Redesigning a minibinder for F-type ATPase subunit delta

The target is F-type ATPase subunit delta from a Limisphaerales bacterium.

Target sequence: MRVSKQARKQARALYQACLKDGIVDRQKALMLVDNLIQTKPREYIQVLQWFLFLVRQNELRRTAIVETAIEPSSETIAKLKDAVQSLTTLPLIFEFRTNPQLIAGARIQIGDQVWENSISARLKLLKAALTG

Starting binder: GDSYSLFEILFEKVFREYREEYGDDYDLLDFFSDDYFYYYYYSYPREDFYRFLEFYKYDFIYWYDIEYGGDGSREAYDYAAELFDKEIERIKRR

A model of the two together, with the target as the first chain:
């Protein structure tokens, strides 16, 4: 389903209202989403879809998705957070996931709308260091 | 536990509304494809759009497993990955 131009404009306005120093304010975002779900204005689902996308784009540059072959221990999580955080000066948001296709080690992805081969090279270096 | 990211919380809320409204006719793949395709259609060159969708492949697989009762098995992962790859190929041919 396509998100209409009007819904995209409304979603961007709500997104801008949630920003504090360029970062999405967690409580404002939750309140605005809950308000839209309760009041159900015209096209609210499309507005929510686009809002969610804008929030993800805002957080993606500092979101590290860390995949491991099996669920990691608390100690392994702490080590992975430290290793990945050392790659950047941005305070990172971590999301941990299992990926049974991995043989060993971790696959790490730090999102940015302009990130390409340079982020892939960093991930390869980090993977090699973790798998030793 | 209670350390879910803001995106993870919002995704569950928004996708629940989506499913309630559009039900069996639309699924997670339609949800991901529509939003990401039209964002980059207006904003970026087409090749950057495809590379960005590769990034979100792992988001899709994760949420597919959660939404459709997967167990995190290799078989479930492979199935979701195949669904996403087919959608990317469909978009590339448009």
């Amino acid at each position: 389903m396509r998100v209409s131009k009007q819904a995209r404009k409304q979603a961007r306005a709500l997104y801008q209202a949630c920003l504090k120093d360029g970062i999405v304010d967690r409580q404002k975002a939750l309140m605005l989403v809950d308000n839209l779900i309760q009041t159900k204005p015209r096209e609210y689902i499309q507005v929510l879809q686009w809002f969610l996308f804008l929030v993800r784009q805002n957080e993606l540059r500092r979101t590290a998705i860390v995949e491991t072959a099996i669920e990691p221990s608390s100690e392994t999580i702490a080590k992975l957070k430290d290793a990945v955080q050392s790659l950047t000066t941005l305070p990172l948001i971590f999301e941990f996931r299992t990926n049974p296709q991995l043989i060993a080690g971790a696959r790490i992805q730090i999102g940015d709308q302009v990130w390409e081969n340079s982020i892939s090279a960093r991930l390869k270096l980090l993977k090699a260091a973790l798998t030793g | 536990g209670d350390s879910y990211s803001l995106f993870e919380i919002l995704f569950e809320k928004v996708f629940r509304e989506y499913r309630e409204e559009y039900g069996d006719d639309y699924d997670l793949l339609d949800f991901f494809s529509d939003d990401y395709f039209y964002y980059y259609y207006y904003s970026y060159p087409r090749e950057d759009f495809y590379r960005f969708l590769e990034f979100y492949k792992y988001d899709f697989i994760y949420w597919y497993d959660i939404e459709y009762g997967g167990d995190g098995s290799r078989e479930a992962y492979d199935y979701a990955a195949e669904l996403f790859d087919k959608e990317i190929e469909r978009i590339k041919r448009r």

Every structure and outcome here is a computed prediction, and no affinity has been measured.

Round 1 applies E8Q/Y18I/D59R to the starting binder, our first baseline. The calculation strongly disfavors it and finds no reliable binding arrangement. In the baseline, binder E8 lies against the like-charged target E95, binder Y18 rests on target I45 and Q49, and binder D59, in helix 3, forms salt bridges with target R56 and R97. Arginine there would face two positive charges, a plausible problem, though the other mutations may contribute.

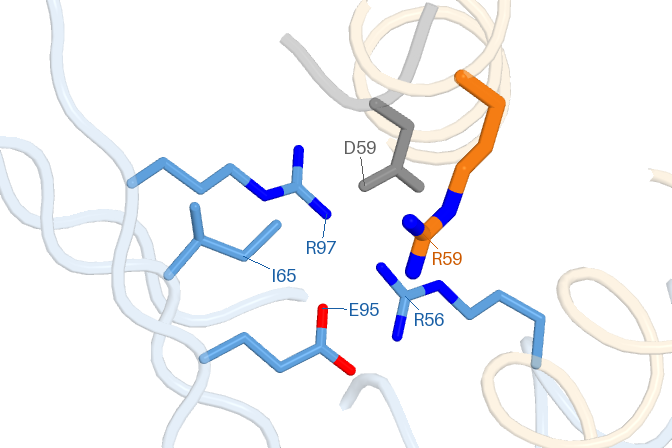
D59R, overlaid on the baseline pose near target R56, E95 and R97, with the old side chain gray, the new one orange and target residues blue. Each close-up shows one of several predicted models, with close polar atoms joined by dashes; a bond that most other predictions lack is treated as absent in the text.

Round 2 tries L6Q/F52E, and the modelled interaction gets weaker. In helix 1, binder L6 nestles against target R26, A29 and L30. Glutamine keeps only R26 of these, adding a backbone hydrogen bond to target E59. In helix 3, binder F52 covers target F53, Q57 and L60, while glutamate finds no lasting partner. Both mutations put polar groups on largely hydrophobic patches, which probably explains the loss.

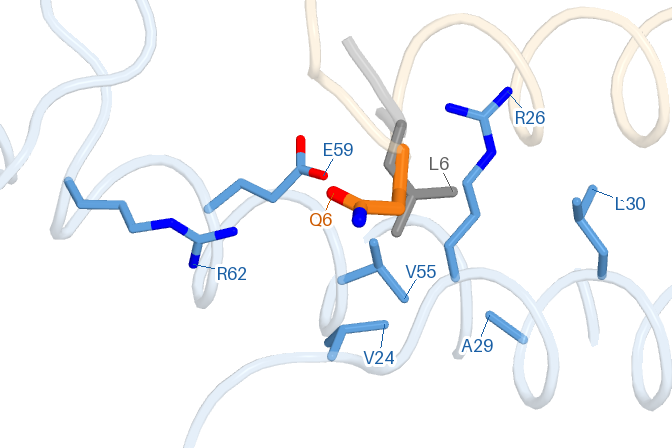
L6Q among target R26, A29, L30 and E59.

Round 3, E17D/E21R/D30N, is disfavored by the calculation. The shorter aspartate at binder position 17 preserves the salt bridge to target K40 and the hydrogen bond to target Y44. Binder R21 still lies on target I45, and position 30 loses only a faint touch of target M1. A few contacts come and go elsewhere, but none clearly accounts for the result.

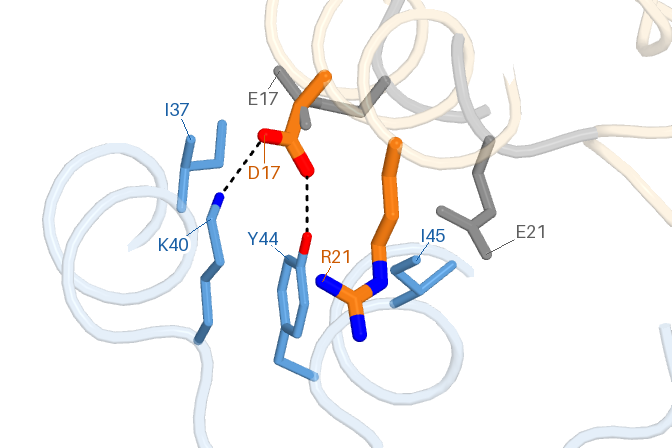
E17D and E21R beside target I37, K40, Y44 and I45.

With F11Y/Y22F/Y38W in round 4, the modelled interaction weakens. Binder position 11 stays against target L52, now carrying a hydroxyl toward that nonpolar residue. Position 22 keeps target I45 but loses target M1. In helix 2, tryptophan gives up the hydrogen bond from binder Y38 to target R2, and binder S5 also loses its bond to target E95. Keeping a side chain aromatic does not guarantee keeping its contacts.

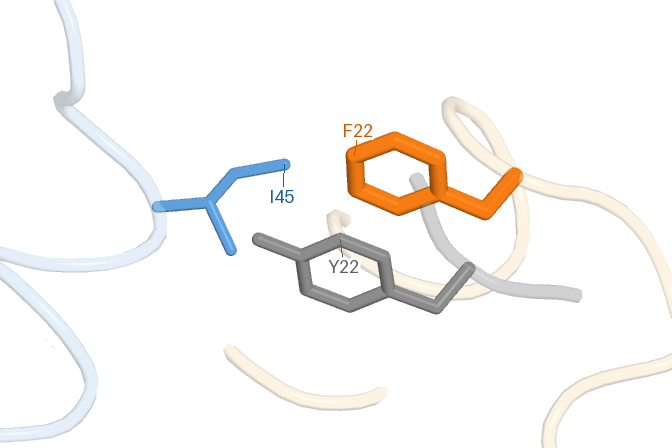
Y22F next to target I45, with the old binder overlaid on the new pose.

Round 5 introduces E17M/Y58Q/D78H. The calculation disfavors it heavily, and the complex cannot be placed with confidence. Methionine cannot reproduce the salt bridge from binder E17 to target K40. Glutamine removes the ring that binder Y58 lays against target R107, and histidine replaces binder D78, a hydrogen-bond partner of target Q101. With three separate sites altered, the cause remains open.

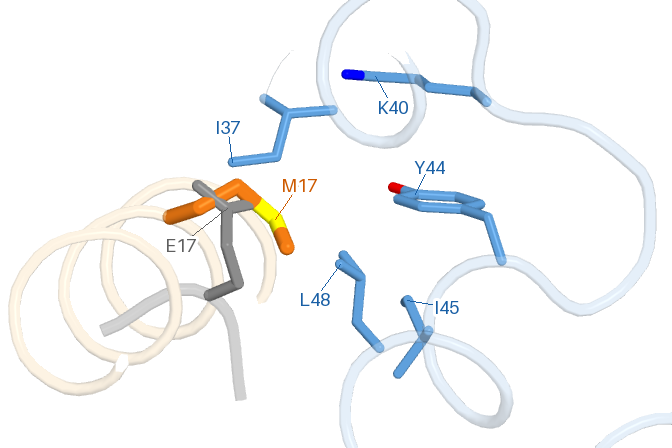
E17M among target I37, K40, Y44 and I45.

Round 6 brings Y4P/Y38I/D78M, and the modelled interaction gets stronger. Binder P4, in the opening loop, loses a backbone hydrogen bond to target R26, I38 lets go of target R2, and M78 only grazes target Q101. The gains appear elsewhere: binder D2 forms a salt bridge with target K81, and the backbone of binder D30 and F31 hydrogen-bonds to target M1 and Q49. The benefit may therefore be indirect, perhaps a better-seated chain. This variant becomes the baseline.

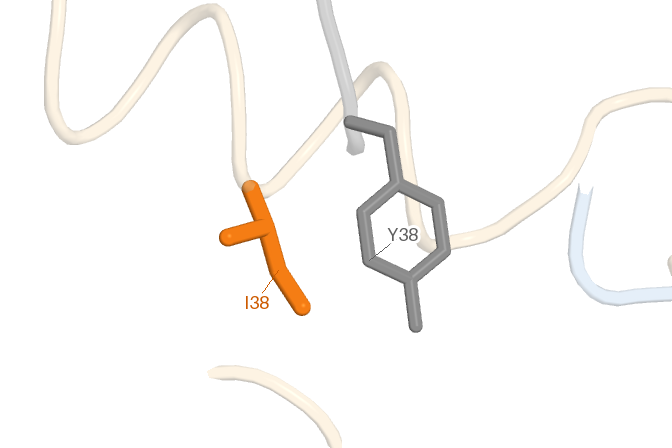
Y38I, with the old binder overlaid on the new pose and no target residue near enough to draw.

In round 7, Y18F/Y77N makes the modelled interaction much weaker. Binder F18 stays on target I45 and exchanges target M1 for Q49, a modest change. In helix 4, binder Y77 lies across target N99 and Q101, whereas the small asparagine holds neither. Losing that broad ring is the likelier cause, although the two mutations are not tested apart.

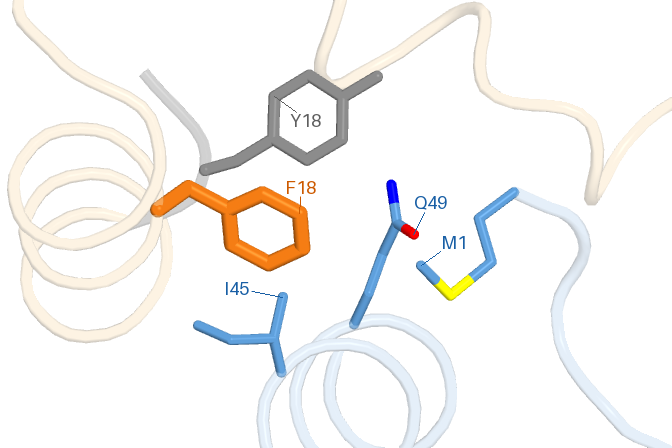
Y18F with target M1, I45 and Q49.

Round 8 tests K13T/Y18R/D59Q, which is strongly disfavored by the calculation and yields no trustworthy complex. Threonine cannot replace the salt bridge from binder K13 to target D34. Arginine at binder position 18 brings a charge toward the nonpolar target I45. Glutamine at position 59 removes the charge that pairs with target R56 and R97. Any of these could be costly.

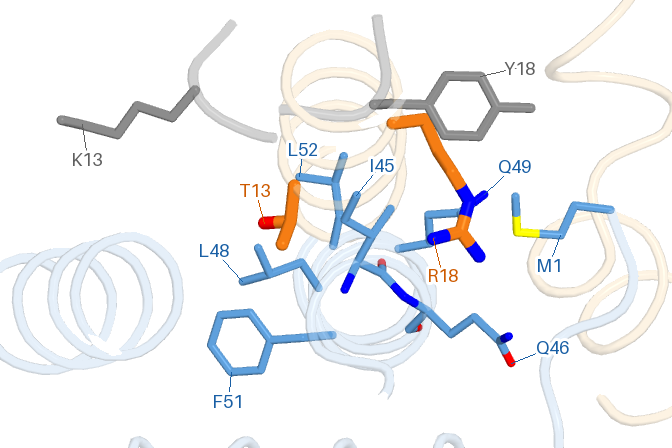
K13T and Y18R overlaid on the baseline pose, with target M1, I45, Q49 and L52.

The calculation favors round 9, F7Y/Y58R. Binder Y7 occupies the same spot as phenylalanine, against target L52 and R56. Binder R58 keeps the backbone hydrogen bond to target R97 and adds a salt bridge to target E67 and a hydrogen bond to target Q109. This long, charged side chain seems to suit the target's polar strands well enough to offset the nearby positive charge of target R107. Both mutations are carried forward, with R58 the likelier but unproven contributor.

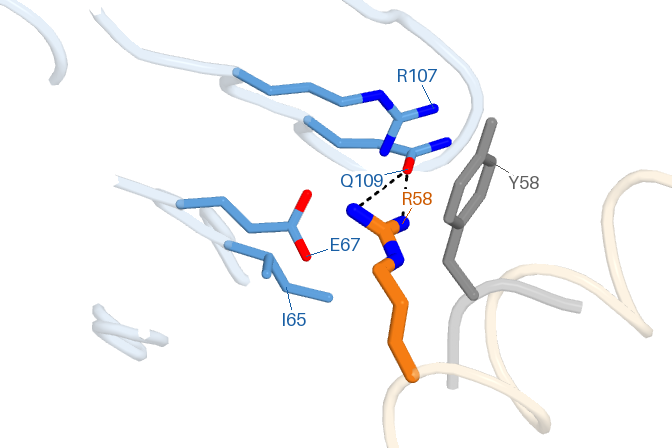
Y58R among target I65, E67, R107 and Q109.

Round 10 makes L6F/F11L/I38M, and the modelled interaction weakens sharply. Binder F6 retains leucine's partners and adds target V55, binder L11 still meets target L52, and position 38 remains out of steady reach. The contacts do not explain so large a drop. A ring may crowd position 6, or leucine may underfill position 11.

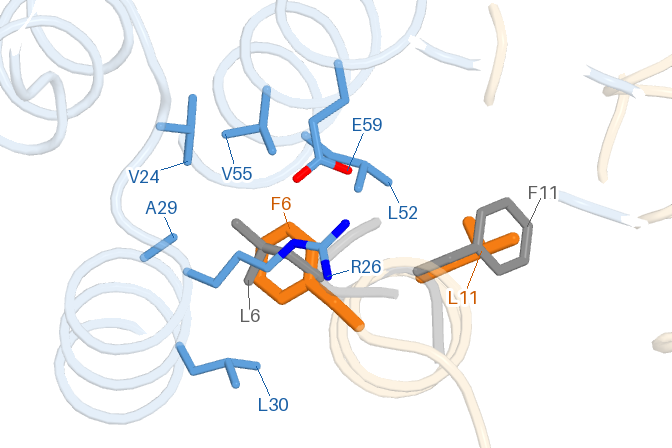
L6F and F11L with target R26, A29, L30, L52 and V55.

Round 11, I9M/Y40E/D59P, is heavily disfavored by the calculation. The binder moves on the target, and although M9 gains contact with target L30, E40 abandons the tyrosine's contact with target F53. Binder P59 forfeits both salt bridges and may distort helix 3, and nearby F55 comes away from target L60 and I65. Arginine, glutamine and proline at position 59 all appear in much poorer variants, suggesting that its negative charge matters.

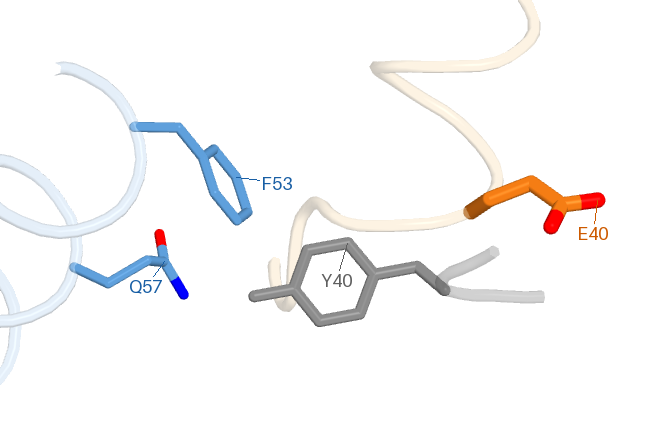
Y40E near target F53 and Q57.

Round 12 combines L10F/G72N/Y77G, giving a far weaker modelled interaction. Binder L10 fits against target V33 and V55. Phenylalanine also reaches target A29, L30 and F51, but the binder is displaced, so the extra bulk may act as a wedge. Loop position 72 loses a slight touch of target P100. Glycine at binder position 77 gives up all of tyrosine's hold on target N99, P100 and Q101, and may loosen helix 4.

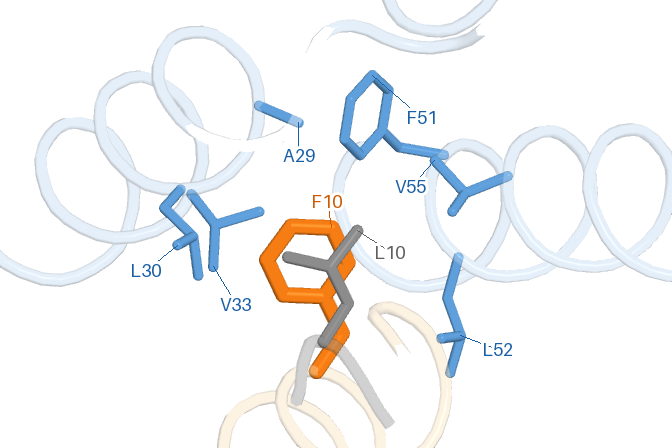
L10F among target A29, L30, V33, F51 and V55.

For round 13 the mutations are F31L/Y40R/F52V, and the calculation disfavors them by a wide margin. Binder F31, in helix 2, covers target Q49 and L52, while leucine merely brushes Q49. Binder R40 and V52 both lose target F53. The binder settles differently, and its D59 separates from target R97. Removing three rings probably leaves this face of the target's helix poorly covered.

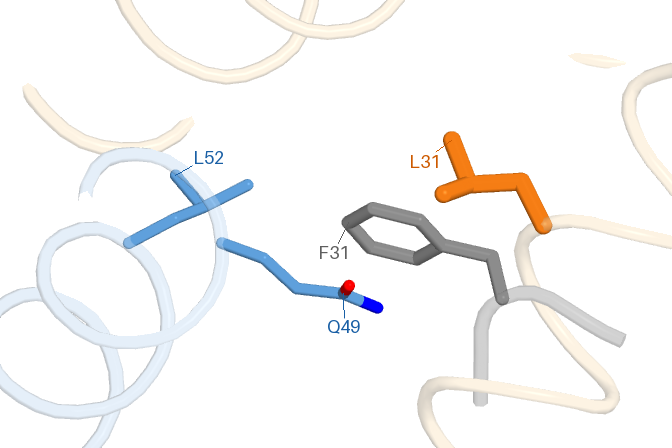
F31L beside target Q49 and L52.

Under D2E/F31S/F52L in round 14, the modelled interaction again gets much weaker. Binder E2 keeps its charge but loses the salt bridge to target K81. Binder S31 offers a backbone hydrogen bond to target Q49 in place of the ring's packing. Leucine at binder position 52 leaves target F53 and Q57 for D112. As in the previous round, smaller residues seem unable to replace these two phenylalanines.

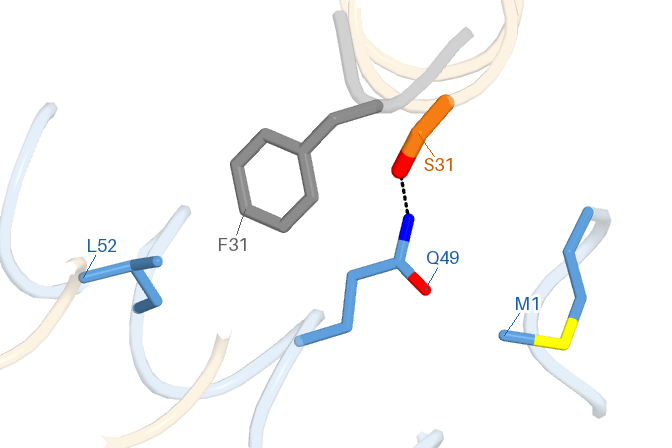
F31S with target M1, Q49 and L52.

Round 15 pairs Y7F/Y77K and is strongly disfavored by the calculation. Binder F7 still contacts target L52 and R56, but K77 makes none of tyrosine's contacts with target N99, P100 and Q101. The binder shifts, breaking the bridge from its D59 to target R97. Since F7 served in earlier baselines, suspicion falls on losing Y77, consistent with the asparagine and glycine variants.

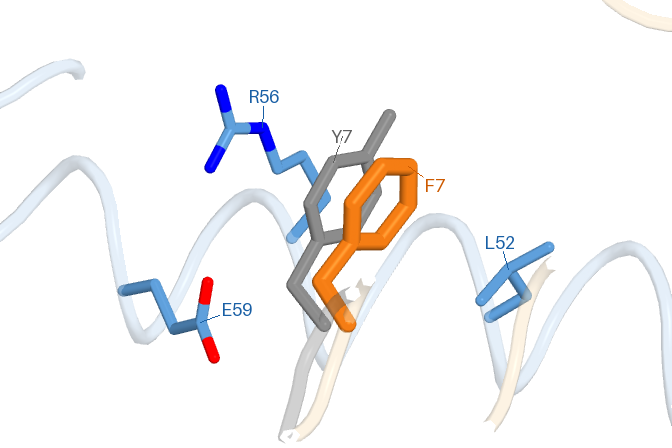
Y7F near target L52, R56 and E59, with the old binder overlaid on the new pose.

Round 16 applies D35L/Y44S/Y50E, and the modelled interaction strengthens. In helix 2, binder position 35 trades a salt bridge with target R2 for leucine's packing against target Q49. Positions 44 and 50 have no stable target contact before or after. Binder I38 now reaches target V3, Q49 and W50, while binder Y36 and Y40 lose target W50 and F53. Helix 2 appears to reseat with different nonpolar contacts, though no single mutation can be credited. All three enter the baseline.

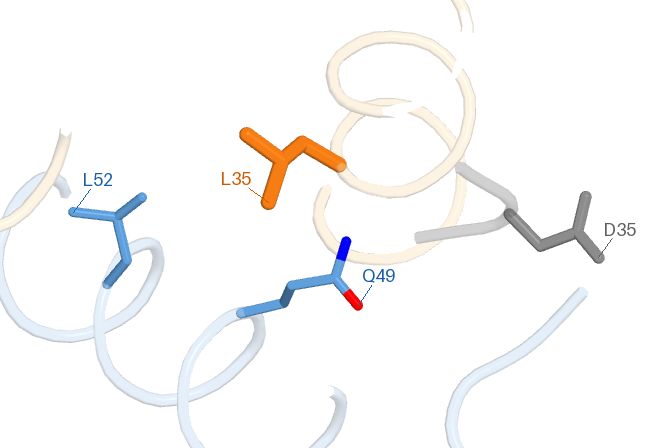
D35L beside target Q49 and L52, with the old binder overlaid on the new pose.

Round 17 tries I9P/Y39D/R74Q, which the calculation disfavors. Proline at binder position 9 loses target L30 and may disturb helix 1, and binder S5 loses its hydrogen bond to target E95. Binder D39 still touches target F53. In helix 4, binder R74 hydrogen-bonds to the backbone of target P100 and lies along Q101, whereas the shorter glutamine only rests against P100. The loss may be shared between these two helices.

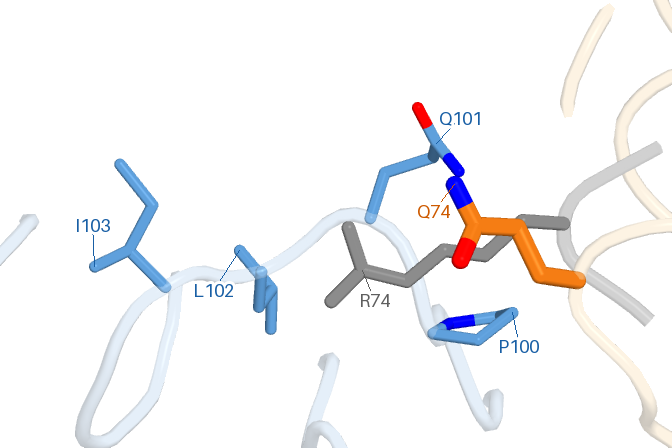
R74Q beside target P100, Q101, L102 and I103.

Round 18, Y39E/F55Y/Y62F, leaves the modelled interaction essentially unchanged. Binder E39 keeps target F53 and hydrogen-bonds to target Q57. Binder Y55 retains target L60, I65 and Q109, while its hydroxyl can reach the backbone of target T63. Binder F62 rests on target R97 as tyrosine does. The new bonds may only repay the cost of shedding water, or be offset by packing lost elsewhere. The baseline stays.

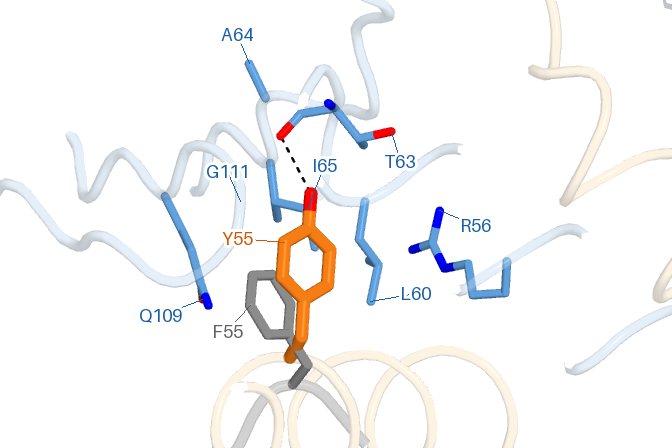
F55Y among target L60, T63, I65, Q109 and G111.

The best design is that of round 16, carrying Y4P/F7Y/D35L/Y38I/Y44S/Y50E/Y58R/D78M. Its modelled interaction is far stronger than the starting binder's, and its interface is predicted with confidence.

Final binder: GDSPSLYEILFEKVFREYREEYGDDYDLLDFFSDLYFIYYYYSSPREDFERFLEFYKRDFIYWYDIEYGGDGSREAYMYAAELFDKEIERIKRR

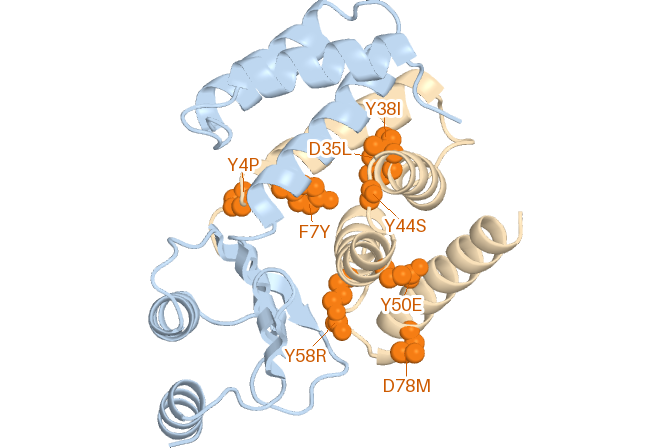
The final complex, with the target pale blue, the binder pale orange and side chains that differ from the start as orange spheres.

The predictions favor a binder that covers this target's hydrophobic helices and matches the charges around them, although every inference about one position comes from grouped mutations. Binder helix 1 does best with leucines at 6 and 10 against target A29, L30, V33 and V55, rings at 7 and 11 against target L52, and K13 and E17 paired with target D34 and K40. Helix 2 contributes F31, L35 and I38 around target Q49, W50, L52 and F53.

On the target's strands, the favored pattern is an aromatic ring at binder position 55 against target L60 and I65, arginine at 58 for target E67, and aspartate at 59 for target R56 and R97. Binder R74 and Y77 hold the target's N99–Q101 segment, and binder D2 pairs with target K81. Positions 39 and 62 appear more tolerant.

The predictions argue against removing the charge at binder position 59, replacing the rings at 31 and 77, enlarging the leucines at 6 and 10, and placing proline within the contacting helices. Binder F52 also seems worth keeping, since every variant replacing it fares worse, even though it has no steady contact in the final model. Extra contacts alone do not ensure a stronger predicted interaction.